A helix-borne glutamate, with a histidine and a leucine for neighbors, lies at the heart of the site where a nanobody (VHH) meets its target, a DUF7673 domain-containing protein from Pseudomonas. All structures and binding effects described here are computed, not measured.

Target, possibly one domain of the protein: MKATLDPDTQHALELLLTTAQYDTEQGRVAASFLLSWWNDIDPPRFALTDVWVLNQELAQACAQLFSWLAVHHVPPDLLGFRVPFEALASAWRDRV

Starting nanobody: EVQLVESGGGLVQPGGSLRLSCAASGRTSNTYTMGWFRQAPGKGRELVASILVLYDNTYYPDSVEGRFTISRDNAKRMVYLQMNSLRAEDTAVYYCAADTLDPDGYSTRYWGQGTQVTVSS

Folding the sequences together gives this model.
């Protein structure tokens, strides 16, 4: 069973997930932002000022998603994103 | 640039089904999400289905969940919306949309011209 994102937050998540696939500075920041939400056992190092590296659209996507999760205490698994986040976590560890 | 052309709209009775098609052409290689939106008279355009290209994750708002299904055919560059158990409230112009990501990390959304779906007895 899933919690349902609003369309704007869904779009922000899709954009960040896609960006995180690239081995770029923005991609690494997007990945660390997303993985900080998902896996707390060995979390990536995400500092709030890392968003300053992102272009304005990506930074706004982070803000949109953060605003949502501040009110809804729901992990990505319950939103149907387990597989994409597992793939992201695996890819991120391979890059480090 | 992406061009999108919808087809398959029409008149259908409540409880009926329709399948919308969207043909994509042009520079489609950087498309990361495809979706369907609808706009009823006097209302804003609302998302009714999307599919994340890399993972095939789908999204539906509660109003259509369980009744609508988005799918793609990669080889044909086609996106479909199967609409079942249609209701009068589903009457709207339906638009195909594609989101692309450029090398600088900016997203651009492209729209089709729309196709009318009317659910009426």

Numbering runs sequentially along each chain, without an antibody scheme. At the start, the nanobody's Tyr32 (CDR1), Ser50 and Leu52 (CDR2) surround that glutamate, the target's Glu14. Other CDR2 residues reach the target's Leu5, Gln21, Phe81 and Pro84, while CDR3 meets Thr18, Gln26, Asn55 and Glu57. Every mutation is made in the nanobody, and each mutant is compared with the best design so far.

The first mutant, Y55K, is far less likely to bind, by the model. Tyr55 in CDR2 hydrogen-bonds to the target's Gln21 and rests against Pro84, whereas the lysine mutant cannot be placed reliably on the target. Aromatic rings stack well on proline, and a flexible, charged chain is probably a poor substitute. Tyrosine stays.

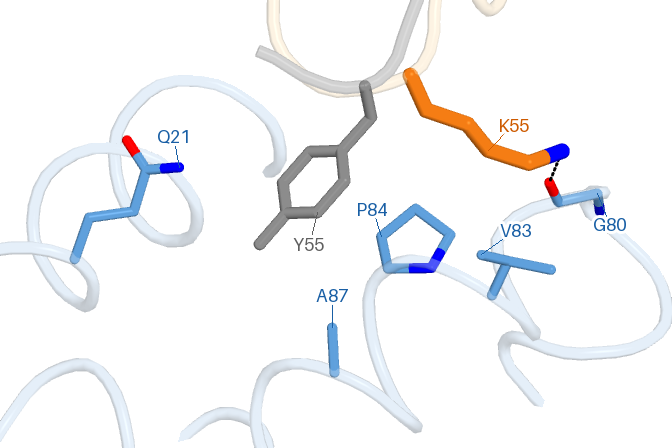
Y55K near the target's Gln21, Pro84 and Ala87, with the old side chain gray, the new one orange and target residues blue. Throughout, dashed lines are the polar contacts of just the one model drawn; the text counts only contacts that most of the models share.

S50D is predicted to boost binding. Ser50 in CDR2 donates a hydrogen bond to the target's Glu14; aspartate instead puts a negative charge beside that acid, and the nanobody's Tyr32 loses touch with it. Like charges normally repel, so these contacts do not explain the gain. The mutation is carried forward.

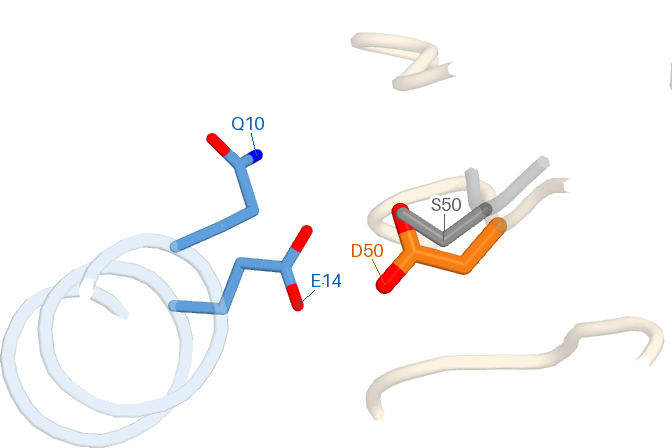
S50D beside the target's Gln10 and Glu14.

M34L leaves predicted binding about the same. Neither methionine nor leucine at this CDR1 position makes a lasting contact with the target. The position usually faces the nanobody's core, where one hydrophobic side chain can often replace another. Met34 is retained.

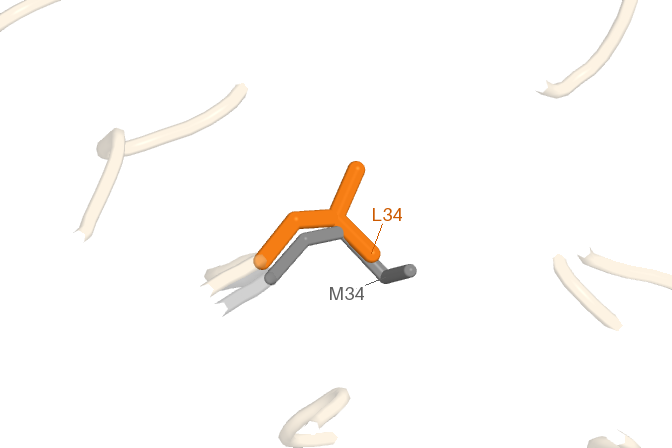
M34L, with no target residue close enough to be drawn.

The double mutant L52R+D99T ranks far worse. Beforehand, Leu52 in CDR2 lies against the target's Glu14 and Asp99 in CDR3 only grazes His11; afterward, no dependable complex emerges. Arginine might seem a natural partner for glutamate, but a salt bridge needs suitable geometry, and the longer chain may not fit. Either mutation could be responsible, and neither is kept.

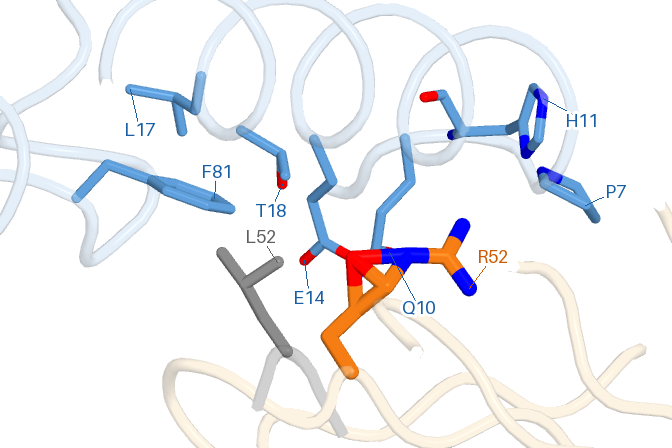
L52R among the target's His11, Glu14, Leu17, Thr18 and Phe81.

With Y59D, predicted binding is much weaker. Tyr59 in CDR2 hydrogen-bonds to the backbone of the target's Leu5 and packs against Pro7 and Gln10. The aspartate mutant has no well-defined placement. Its short, charged side chain presumably can neither cover that surface nor reach the backbone, so tyrosine remains.

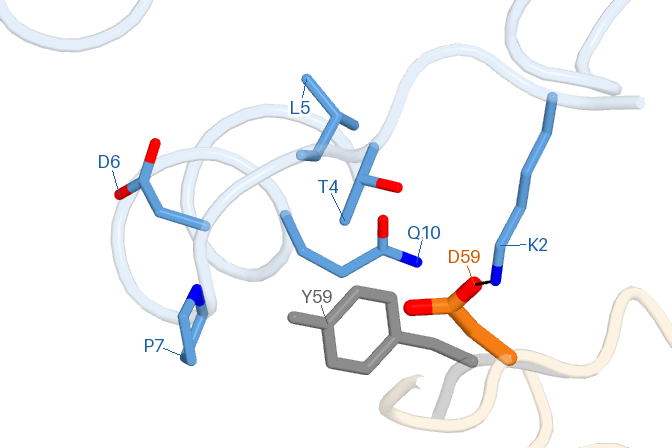
Y59D facing the target's Leu5, Pro7 and Gln10.

L52G+Y59F scores far below the best design so far, and its position on the target is uncertain. Glycine removes the side chain that leans on the target's Glu14. Phenylalanine preserves the ring at position 59 but lacks the hydroxyl that bonds to the target's Leu5. Both losses are plausible causes, and this discarded mutant cannot separate them.

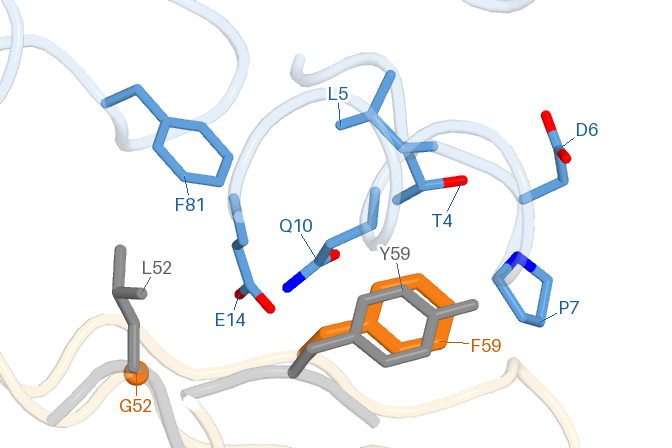
L52G+Y59F with the target's Leu5, Pro7, Gln10 and Glu14.

D104S ranks about level with the best design so far. This CDR3 residue hydrogen-bonds to the target's Gln26 and Asn55 through its backbone, and serine preserves both bonds. That likely explains why the side chain's charge matters little. Asp104 stays.

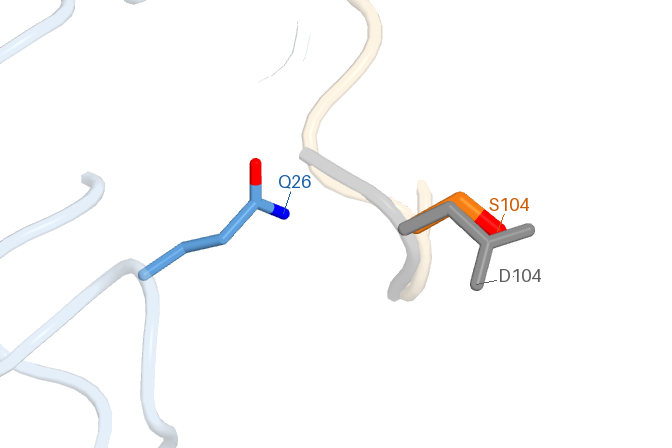
D104S next to the target's Gln26.

Y106N also makes little difference to predicted binding. Tyr106 in CDR3 packs against the target's Asn55, which the smaller asparagine only brushes, and the neighboring Ser107 loses its backbone hydrogen bond to the target's Glu57. Meanwhile the nanobody's Leu101 and Pro103 settle against the target's Tyr22, with Leu101 adding a backbone hydrogen bond. Gains and losses may cancel, and the mutation is not adopted.

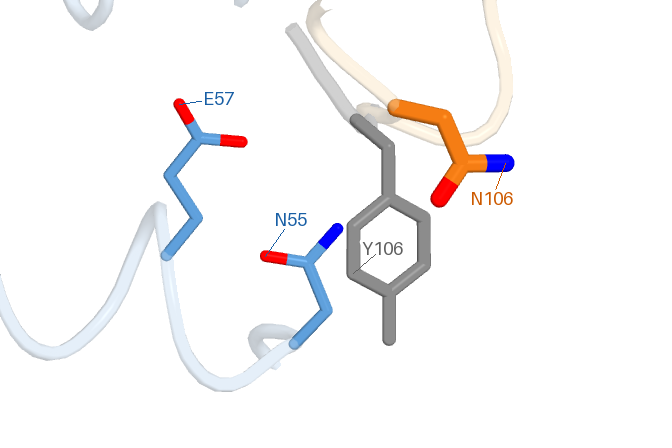
Y106N near the target's Asn55 and Glu57.

L52K+R109A is predicted to diminish binding sharply, and yields no trustworthy complex. Lysine replaces the leucine resting on the target's Glu14, while alanine removes a CDR3 arginine that scarcely reaches His11. Every mutant so far that alters Leu52 has fared badly, which suggests that its compact hydrophobic shape matters, although each carries a second mutation. Both original residues are kept.

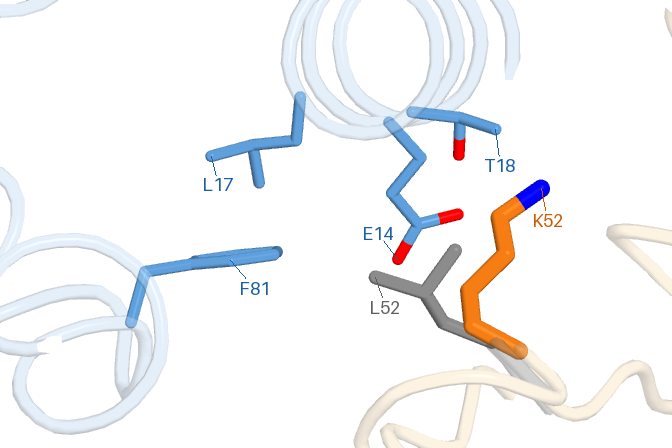
L52K beside the target's Glu14, Leu17, Thr18 and Phe81.

T33I+D99R is much less likely to bind, by the model. Thr33 in CDR1 and Asp99 in CDR3 make only glancing contact with the target's Glu14 and His11, respectively, yet the mutant has no convincing placement. Added bulk or the reversed charge could disturb the interface or the loops themselves, but such faint contacts do not identify the cause. The pair is dropped.

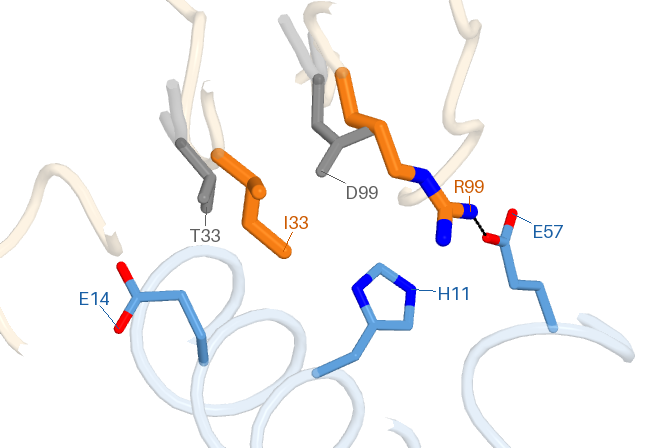
T33I+D99R near the target's His11, Glu14 and Glu57.

Y55S ranks far worse, with no reliable bound arrangement. Serine keeps a hydroxyl but is probably too short to reach the target's Gln21, and it has no ring to lay on Pro84. Together with the lysine result, this suggests that position 55 needs tyrosine's size and flat surface, so it is left unchanged.

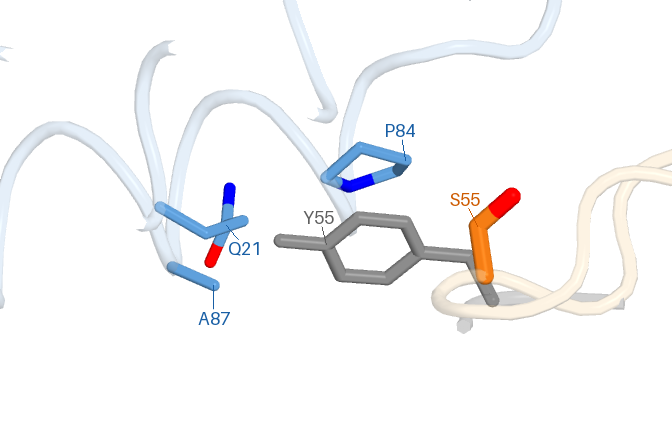
Y55S laid onto the earlier design's pose, near the target's Gln21, Pro84 and Ala87.

Predicted binding is far weaker for Y32E. Tyr32 in CDR1 covers the target's Leu15 and Thr18, and with glutamate there the model cannot settle on a complex. The mutation puts a charge against a largely nonpolar patch, close to the target's acidic Glu14, and both features are likely to be unfavorable. It is not carried forward.

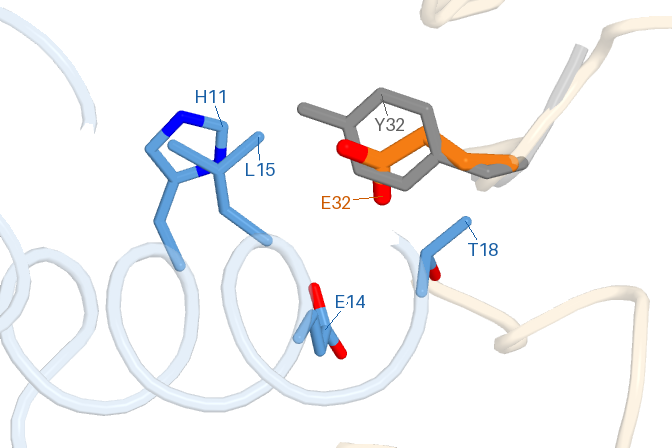
Y32E against the target's His11, Glu14, Leu15 and Thr18.

Y59H scores below the best design so far. Histidine still touches the target's Gln10, but gives up Leu5 and Pro7 in exchange for packing on Phe81 and a hydrogen bond to the backbone of Gly80. Nearby, the nanobody's Asp50 bonds to Gln10, Tyr55 meets Ala87 and Asn57 meets Pro84. A smaller ring appears to support a shifted interface where aspartate could not, but the new contacts apparently fail to repay the loss. Tyr59 stays.

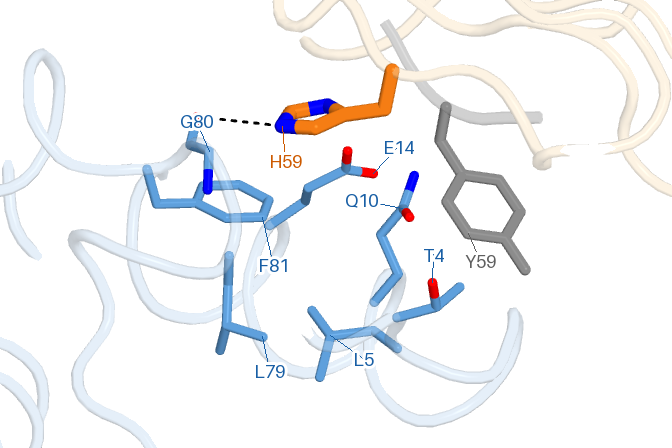
Y59H among the target's Leu5, Gln10, Gly80 and Phe81.

G105S is more likely to bind, by the model. Gly105 in CDR3 makes a backbone hydrogen bond to the target's Asn55, which serine hardly touches, and the neighboring Asp104 loses its backbone bonds to Gln26 and Asn55. In return, the nanobody's Leu101 and Pro103 pack against the target's Tyr22, and Leu101 forms a backbone hydrogen bond to it. Serine allows fewer backbone conformations than glycine and may steer the loop toward Tyr22. Those contacts also appeared in Y106N without a net gain, so they may not be the whole explanation. This mutant becomes the best design so far.

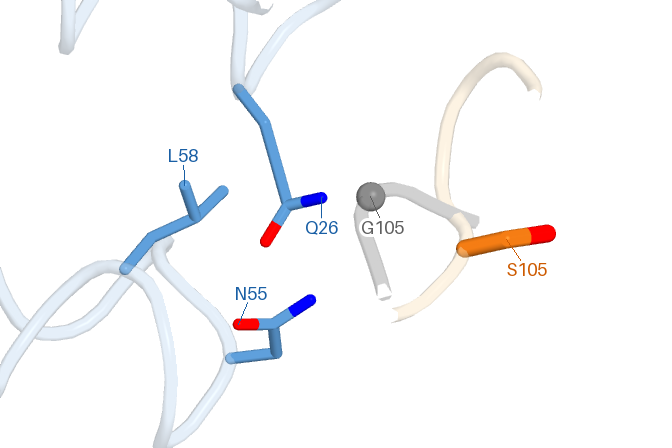
G105S near the target's Gln26, Asn55 and Leu58.

Y32F+N57L ranks better. Phe32 touches the target's Glu14, Leu15 and Thr18, as tyrosine does in the preceding design, and adds His11. In CDR2, Leu57 keeps asparagine's contact with the target's Phe81 but loses the hydrogen bond to the Gly80 backbone; the framework's Leu47 also parts from the target's Pro7. Both new side chains are more hydrophobic, which plausibly suits their leucine and phenylalanine partners. Their separate contributions are unknown, and they are carried forward together.

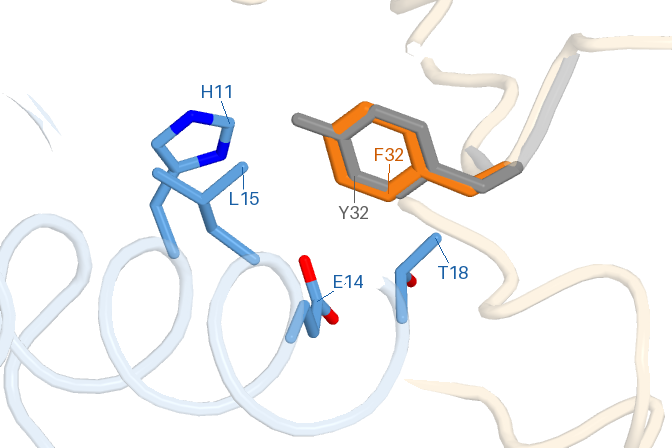
Y32F against the target's His11, Glu14, Leu15 and Thr18.

D99W+S105G is predicted to diminish binding. Tryptophan packs against the target's His11, which aspartate only skims, and the restored glycine regains its backbone bond to Asn55. Hydrogen bonds also form from the nanobody's Thr33 to Glu14, Tyr55 to Gln21 and Asp104 to Gln26. However, Thr33 no longer packs on Glu14, and Leu101 loses its contact with the target's Thr19 and its backbone bond to Tyr22. Undoing the favorable serine could account for the decline, though tryptophan may contribute. Neither mutation is kept.

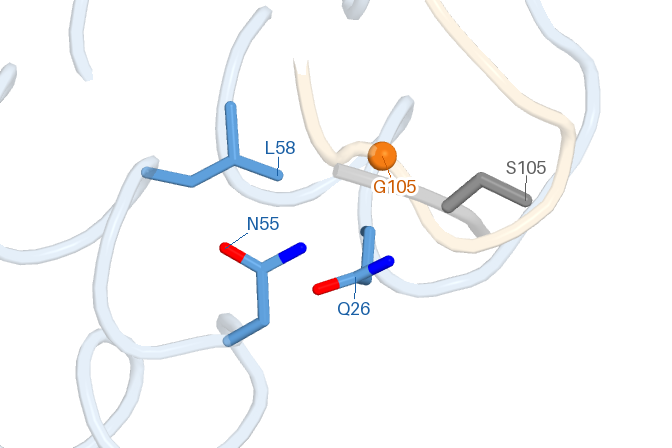
S105G beside the target's Gln26, Asn55 and Leu58.

The best design overall is therefore Y32F+S50D+N57L+G105S, which ranks far better than the starting nanobody and has a confidently predicted interface.

Final nanobody: EVQLVESGGGLVQPGGSLRLSCAASGRTSNTFTMGWFRQAPGKGRELVADILVLYDLTYYPDSVEGRFTISRDNAKRMVYLQMNSLRAEDTAVYYCAADTLDPDSYSTRYWGQGTQVTVSS

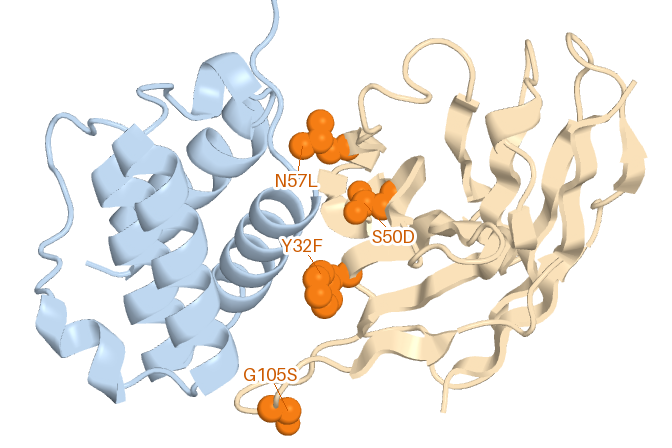
The whole final complex, with the target pale blue, the nanobody pale orange and side chains that differ from the start as orange spheres.

For this target, the predictions favor aromatic side chains at three nanobody positions: a ring at 32 over the helix bearing His11, Glu14, Leu15 and Thr18, tyrosine at 55 on Pro84, and tyrosine at 59 reaching Pro7, Gln10 and the Leu5 backbone. Leucines fill out the modelled interface, at 52 against Glu14, at 54 against Gln21 and at 57 against Phe81, although none was tested alone. Aspartate is preferred to serine at 50, despite the nearby negative charge.

In CDR3, the predictions favor serine at 105, with Leu101 and Pro103 against the target's Tyr22 and Ser107 bonded to Glu57. Positions 34, 104 and 106 tolerate the substitutions tried. The mutations they most clearly disfavor replace the rings at 32, 55 or 59 with charged or small polar side chains, and extra hydrogen bonds elsewhere are no assurance of stronger predicted binding.